Interviewer: The site on this periplasmic heavy metal sensor from Pseudomonadota is mostly helical, with charged side chains and histidines set among small hydrophobic patches. How does an antibody Fv satisfy the polar groups while covering the rest?

The target is: MKTATRLLRSLAPVCVFALVSMSASAQHAHGTSPYAHGQSAEIPSLTAEEVRELREGDGMGLARAAELNRFPGPRHLLELKAELGLAGRQLRRIEAIYEKMKAQAVAKGETILAAERHLAGLFASGGPTAAKVTQVTGHLGAMQGELRAIHLLAHIEAARELTPEQVESYHRLRGYSH

The starting Fv is: VH: DVQLQESGPGLVKPSQSLSLTCSVTGYSYTRGYLWNWIRQFPGNKLEWMGYIESSGYTHYNPSLKNRVSITRDTSKNQFFLKLNSVTAEDTARYYCTRSGLSPDYWGQGTLVTVSA VL: DIVMTQSQKFMSTSVGDRVSITCKASQNVFLLLAWYQQKPGQSPKLLIYSEDERATGVPDRFTGSGSGTDFTLTINNMKSEDLADYFCQQGALSGLTFGAGTKLELK

Modelled complex:
Amino acid sequence: MKTATRLLRSLAPVCVFALVSMSASAQHAHGTSPYAHGQSAEIPSLTAEEVRELREGDGMGLARAAELNRFPGPRHLLELKAELGLAGRQLRRIEAIYEKMKAQAVAKGETILAAERHLAGLFASGGPTAAKVTQVTGHLGAMQGELRAIHLLAHIEAARELTPEQVESYHRLRGYSH
Amino acid sequence: DVQLQESGPGLVKPSQSLSLTCSVTGYSYTRGYLWNWIRQFPGNKLEWMGYIESSGYTHYNPSLKNRVSITRDTSKNQFFLKLNSVTAEDTARYYCTRSGLSPDYWGQGTLVTVSA
Amino acid sequence: DIVMTQSQKFMSTSVGDRVSITCKASQNVFLLLAWYQQKPGQSPKLLIYSEDERATGVPDRFTGSGSGTDFTLTINNMKSEDLADYFCQQGALSGLTFGAGTKLELK
Repeated sequence: MKTATRLLRSLAPVCVFALVSMSASAQHAHGTSPYAHGQSAEIPSLTAEEVRELREGDGMGLARAAELNRFPGPRHLLELKAELGLAGRQLRRIEAIYEKMKAQAVAKGETILAAERHLAGLFASGGPTAAKVTQVTGHLGAMQGELRAIHLLAHIEAARELTPEQVESYHRLRGYSH
Repeated sequence: DVQLQESGPGLVKPSQSLSLTCSVTGYSYTRGYLWNWIRQFPGNKLEWMGYIESSGYTHYNPSLKNRVSITRDTSKNQFFLKLNSVTAEDTARYYCTRSGLSPDYWGQGTLVTVSA
Repeated sequence: DIVMTQSQKFMSTSVGDRVSITCKASQNVFLLLAWYQQKPGQSPKLLIYSEDERATGVPDRFTGSGSGTDFTLTINNMKSEDLADYFCQQGALSGLTFGAGTKLELK
């Protein structure tokens, strides 16, 4: 299977498939669940890395749509502040945007973790009703959408603080295509 | 059949540290529950102090963050509270609890008085 | 920070009454709402979790209701052994917050 399919939306044919084989080549013996390693986890529905990222307010790829479309995020802007010439009031504004985003993301992440633990506990205690499952997963969906919005809005705010020349320089420094 | 029991000194002098032990029997504490310390003041107000996970991860009440630490000894099914720089305002009954979905098992509580 | 408000510190009641104890959260608690009973000299006892689920061994005369921010613990056919302090508690943010409590007293 050769074709890791990177489909462009407007393109036809050259596709095909797939990454399925690259990921799958790490698969274990038949019948063994990929979840077997999570049986002792505090929150079985999340990996340890996902838990850490939620607790720390990490981006988790949530703002990739903005990042790749010339809306750089405050974290990487601050990492490149010298190269981009960020100074004075501009720098202080980007720092404030980052701290606000971080505080909001950490708070939302804690709420997501509590809801995931609750869902796992309902199953561990004899199983939830259909109504409880629907309510919990609805809350989780909304919380996850809100977390994504926290990161996307921070990218919008940070991009407003930049000149077009700084945005172009950022894209080059990060290795993005034009 | 899970039982929790608090132990430690009932009298602590101001500016010293309060140290308590929770002993868990009838259930291994390493089974993915949250292990809390909760205190109750004169006048009945309940305050959550923090918890420790089976992983060793801790989370503390922000109002106590700089003074509280929670640790564990999984081999003895015990976890511990340390509260530094105590004052008379820390006089309370201290409970250890287990949380599944909520704190469902509580120790009997131990009264700690902070007095000269 | 979530504040849990139990506006009634004391409630007078009689054996056989239907009693409703209220609790208001300052923000949505996302189903992570519990109720506790505490009798003199005893530890708090979990009555209700997940807003309306009875803990094991809790009589069915205790019911939890409400959603979002407004919650009620109802005791139908109040009995003398139900005289106690009652606390609500939220766990939506990884910490826990308790209401100040409501004491049931005989008239």

Designer: Every structure and outcome here is a model's prediction, untested by experiment. Numbering runs sequentially along each chain. Antibody residues are marked heavy or light, and unmarked ones are the target's.

Interviewer: The first candidate combines light F30R and L32F. What do the original residues touch?

Designer: In CDR-L1, light F30 lies against T111, H139 and M143, and light L32 against A114 and H118. The modelled interface deteriorates, and no reliable pose emerges. Added charge or added bulk could be responsible.

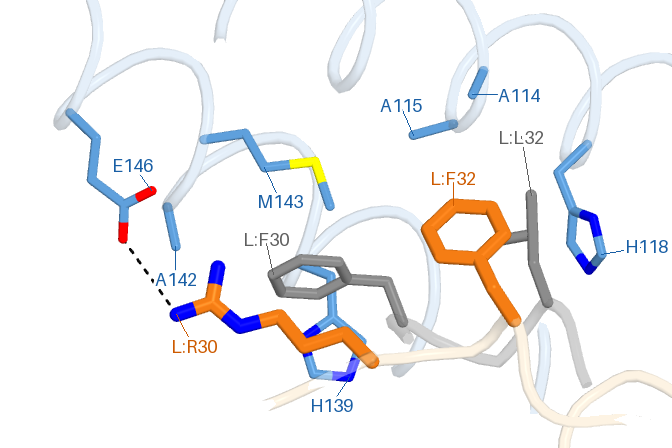
Light F30R and L32F near A114, H118, H139 and M143, with old side chains gray, new ones orange and target residues blue. These views use one predicted model apiece and draw its polar contacts as dashes; a bond that most other predictions lack is treated as absent in the text.

Interviewer: What about heavy L34T and H59Y with light F30L?

Designer: Heavy L34 rests on R117, heavy H59 grazes E110, and light F30 covers its patch around H139. This candidate underperforms badly in silico. Without a dependable pose, I cannot apportion the blame.

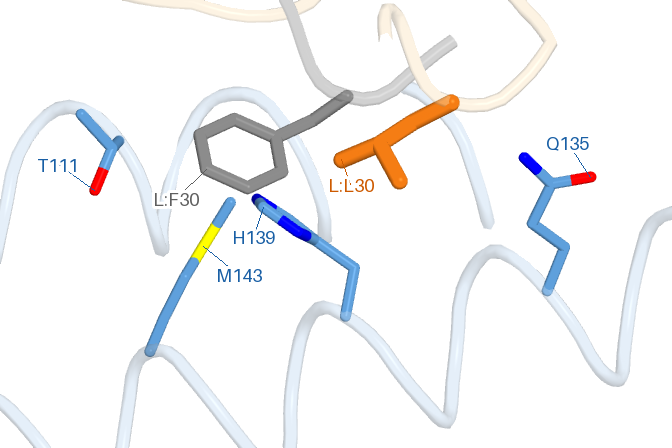
Light F30L beside T111, Q135, H139 and M143.

Interviewer: And light L31V with L32M?

Designer: Light L31 touches H118, Q135, V136 and H139, while light L32 meets A114 and H118. The modelled interface improves, making this the incumbent. Light V31 now lies against K132 and Q135, and light M32 against A115 and H118, though light F30 loses M143. Flexible methionine may settle more easily beside H118, but the valine could matter as much.

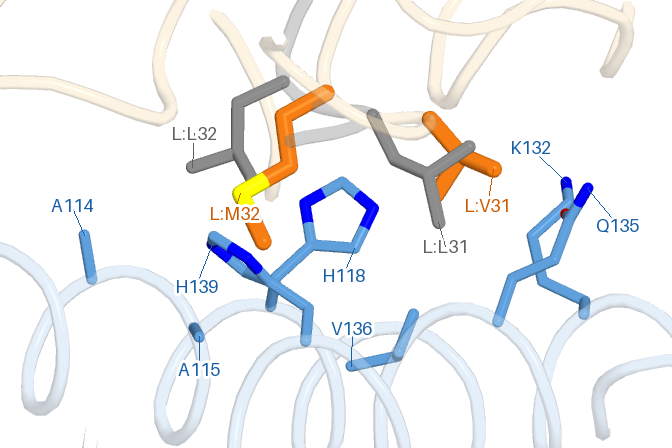
Light L31V and L32M among A115, H118, K132 and Q135.

Interviewer: Next come light V31Q and Y49N.

Designer: Light V31 contacts K132 and Q135, and light Y49, in the framework, brushes S125. Predicted affinity is essentially unchanged, so the incumbent stays. The glutamine touches V136 and hydrogen-bonds to H139, while the asparagine finds no lasting partner. The new bond may simply offset the contacts given up.

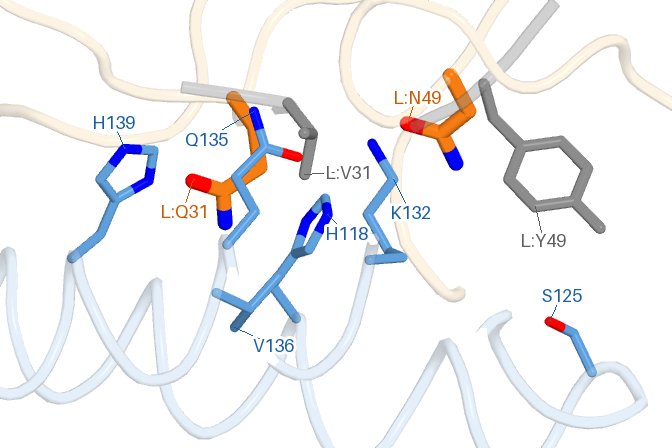
Light V31Q and Y49N with S125, K132, V136 and H139.

Interviewer: How about light V31L and M32F?

Designer: These replace the valine by K132 and Q135 and the methionine by A115 and H118. The candidate is expected to reduce affinity sharply, and the model cannot place it with confidence. It amounts to the starting Fv with only light L32F, which suggests a rigid ring fits poorly there.

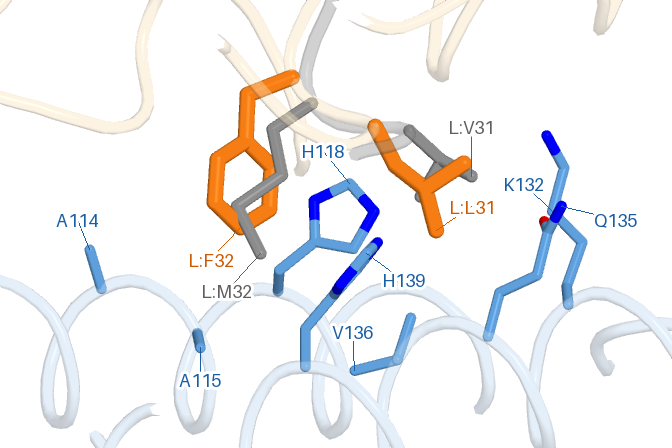
Light V31L and M32F near A115, H118, K132 and Q135.

Interviewer: Suppose we take heavy R31Y with light Y49F and D52G.

Designer: Heavy R31 leans on S40, light Y49 skims S125, and light D52 forms a salt bridge with K132. The combination underperforms in silico and has no trustworthy pose. Removing a carboxylate from the lysine is a plausible cause, though it is not isolated.

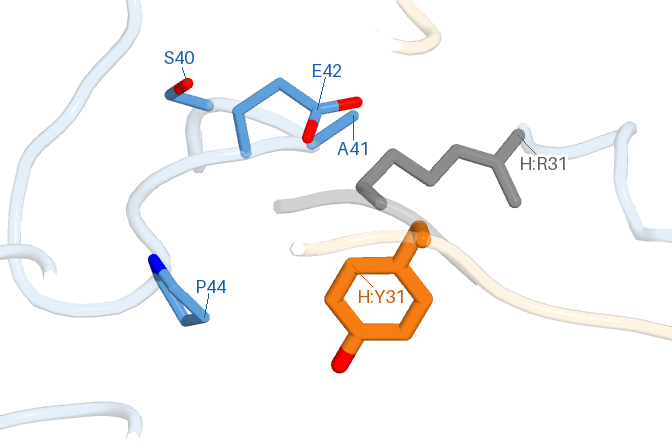
Heavy R31Y beside S40, A41 and E42.

Interviewer: What happens with heavy R31N and L34Y?

Designer: In CDR-H1, heavy R31 touches S40 and heavy L34 touches R117. The modelled interface deteriorates. Yet the asparagine meets A41, the tyrosine keeps R117 and adds a hydrogen bond to it, and light L93 gains T111. These contacts don't explain the decline.

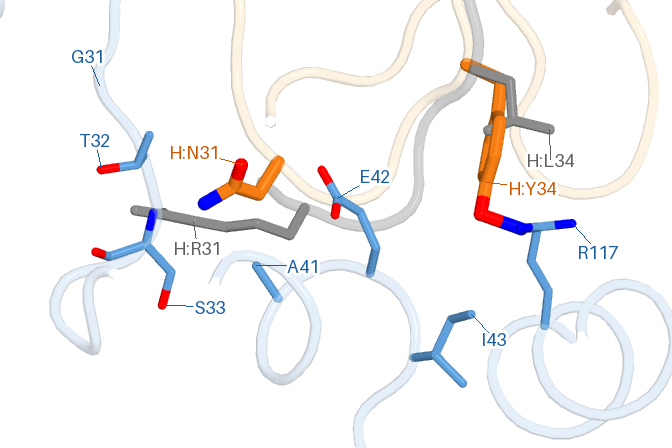
Heavy R31N and L34Y near A41, E42 and R117, with the old binder laid onto the new pose.

Interviewer: Now take heavy L34A and L101F with light S50N.

Designer: Heavy L34 sits on R117, and heavy L101, in CDR-H3, nestles against H118, G121 and L122. Light S50 hydrogen-bonds to H118 and K132. A large drop in affinity is predicted, with no convincing pose. Shrinking one leucine may leave a gap, while either larger side chain may crowd H118.

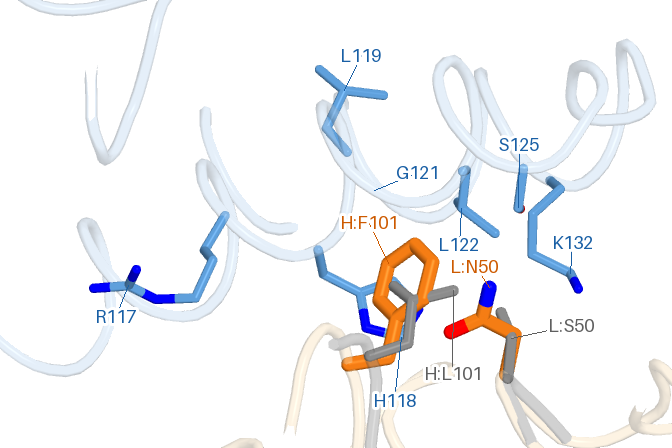
Heavy L101F and light S50N around H118, G121, L122 and K132, with the variant laid onto the earlier design's pose.

Interviewer: And heavy Y33F with light S50R?

Designer: Heavy Y33 only grazes E42, whereas light S50 has those bonds to H118 and K132. The modelled interface deteriorates severely and the placement becomes uncertain. Arginine would bring bulk and positive charge beside a lysine. Both replacements of this serine are larger, so space may be tight, although neither comes alone.

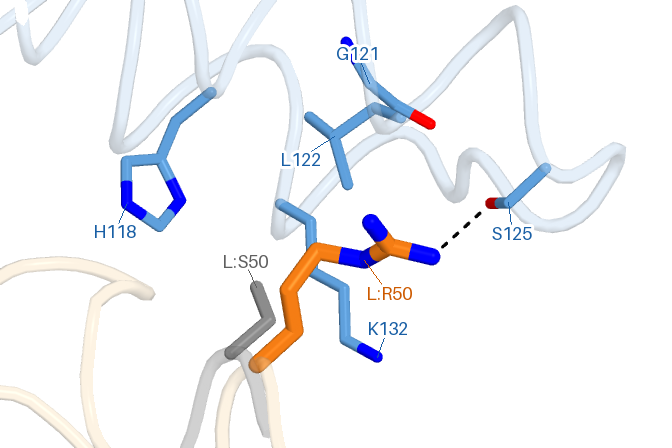
Light S50R near H118, S125 and K132.

Interviewer: What do heavy R31G and S55D do?

Designer: Heavy R31 contacts S40, and heavy S55, in CDR-H2, lightly touches E42. The pair is expected to enhance affinity and becomes the incumbent. Heavy D55 makes a salt bridge with R55 and a backbone hydrogen bond with E42, while heavy G31 just brushes E42. Heavy H59 also gains E110, though heavy L101 loses L122. The bridge may outweigh repulsion from E42, but the glycine could contribute too.

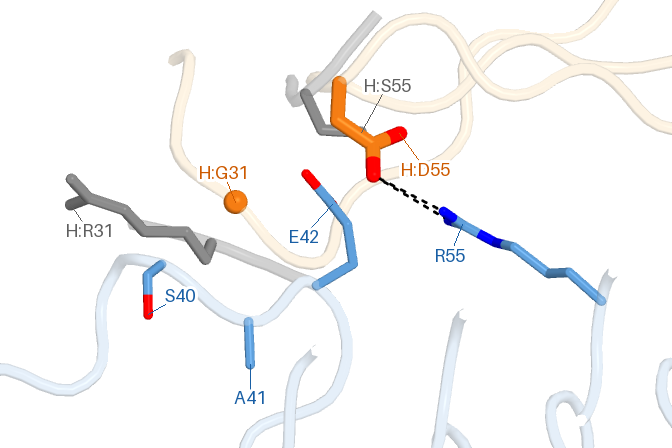
Heavy S55D and R31G with S40, E42 and R55.

Interviewer: Then there are heavy S54G and S102A.

Designer: Heavy S54 hydrogen-bonds to E42, and heavy S102 has no consistent contact. The candidate performs about equally in silico and is not adopted. The glycine hardly reaches E42 and the alanine has no steady partner, so that hydrogen bond appears dispensable.

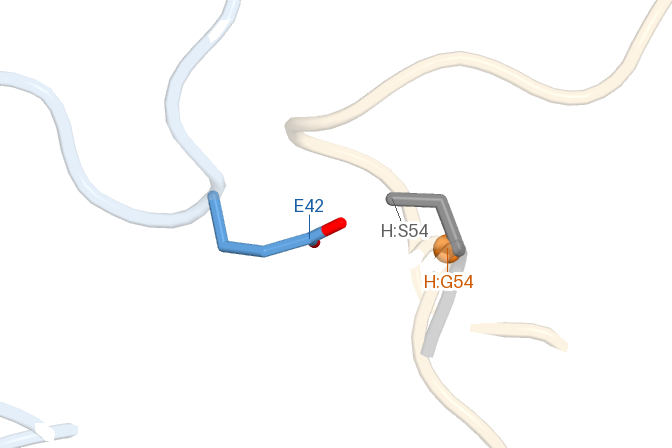
Heavy S54G beside E42, with the old binder laid onto the new pose.

Interviewer: How do heavy H59R and light F30V and L93T fare?

Designer: At this point heavy H59 rests against E110, light F30 against Q135 and H139, and light L93 skims T111 and H139. The candidate outperforms the incumbent in silico and replaces it. Heavy R59 forms a salt bridge with E110, which loses a hydrogen bond from heavy Y57 but gains contact with light S94. Light V30 keeps both partners, and light T93 stays peripheral. The charge pair is the likeliest explanation, though the substitutions arrive together.

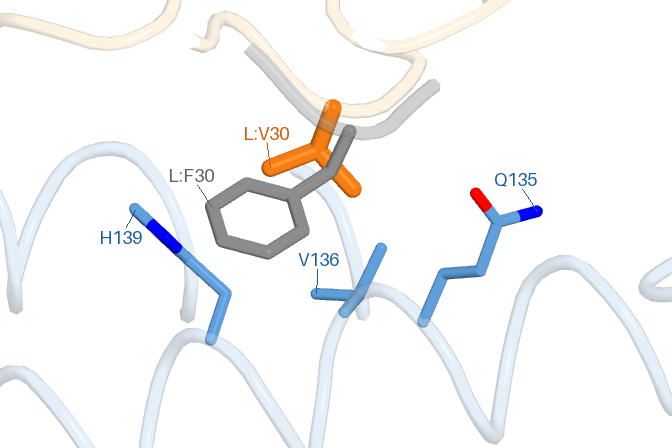
Light F30V with Q135, V136 and H139.

Interviewer: Consider heavy Y57Q with light V31E.

Designer: Heavy Y57 lies against R55, and light V31 against K132. Expected affinity falls steeply. The glutamate hydrogen-bonds to Q135 and H139, but the glutamine scarcely touches R55. Heavy D55 loses its salt bridge, and heavy R59 shifts toward the like-charged R55. The tyrosine may organize this charged cluster, although placing an acid against V136 could also be costly.

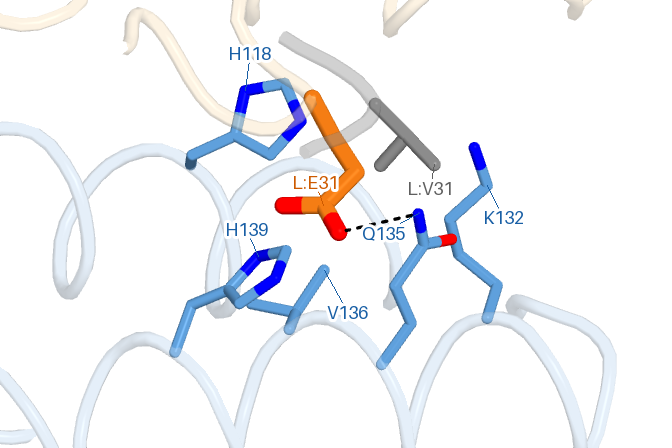
Light V31E near K132, Q135, V136 and H139.

Interviewer: What of light G91S and S94G?

Designer: Both are in CDR-L3, where light G91 brushes A114 and light S94 contacts E110. The modelled interface improves, and both carry forward. Light S91 still only brushes A114, and light G94 makes faint contact with E110 and A114. The contacts offer no explanation, so a change in loop shape is only a guess.

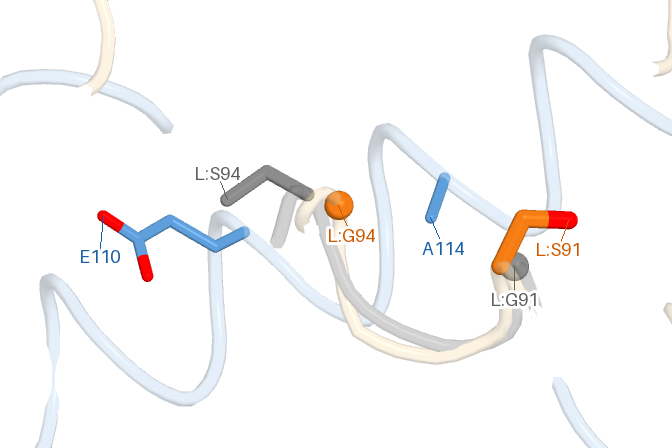
Light S94G and G91S beside E110 and A114.

Interviewer: And heavy Y33G and P103T with light A92V?

Designer: Heavy Y33 grazes E42, heavy P103 has no stable contact, and light A92 skims T111 and A114. This set is expected to enhance affinity and is kept. Heavy G33 bonds to E42 through its backbone, and light V92 reaches H139. Heavy T103 stays clear of the target, but heavy S102 now hydrogen-bonds to S125 and heavy L101 regains L122. Heavy D55 leaves E42, and heavy G32 loses a backbone bond to A41. The loops may be settling more closely, though no single substitution can take the credit.

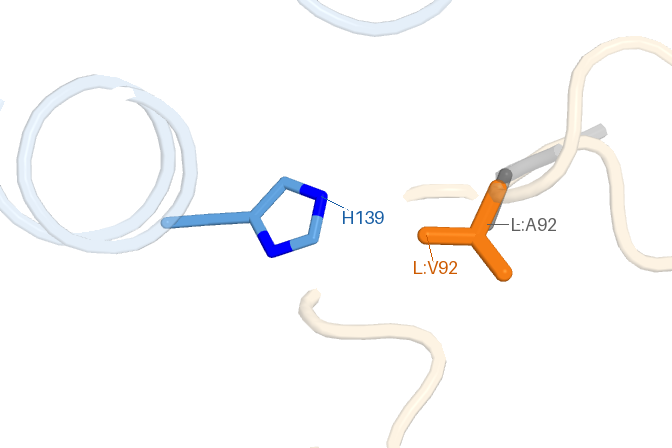
Light A92V beside H139.

Interviewer: Where does that leave the design?

Designer: That candidate is the best overall. It far outperforms the start in silico, and its interface is predicted with confidence.

Its sequence is: VH: DVQLQESGPGLVKPSQSLSLTCSVTGYSYTGGGLWNWIRQFPGNKLEWMGYIESDGYTRYNPSLKNRVSITRDTSKNQFFLKLNSVTAEDTARYYCTRSGLSTDYWGQGTLVTVSA VL: DIVMTQSQKFMSTSVGDRVSITCKASQNVVVMLAWYQQKPGQSPKLLIYSEDERATGVPDRFTGSGSGTDFTLTINNMKSEDLADYFCQQSVTGGLTFGAGTKLELK

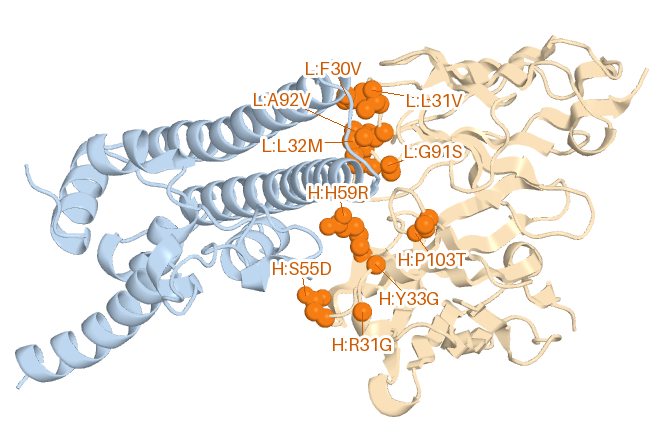
The final complex, with the target pale blue, the binder pale orange and side chains that differ from the start as orange spheres.

Interviewer: So what does this target want from a binder?

Designer: The predictions favor complementary charges around a snug, largely aliphatic center. Heavy E53 pairs with R55 and R117, heavy D55 with R55, and heavy R59 with E110, while light D52 and E53 meet K132. Heavy Y57 supplies a ring against R55, and heavy L34 covers R117.

Around H118, they favor leucine at heavy 101, methionine at light 32 and a small hydrogen-bonding serine at light 50. Compact valines at light 30 and 92 suit H139, and heavy G33 offers its backbone to E42.

They disfavor phenylalanine at light 32. More tentatively, since the substitutions come in groups, they discourage enlarging light S50 or heavy L101, replacing heavy L34 or Y57, and removing the acid at light 52. An extra hydrogen bond is not enough on its own to predict a better interface.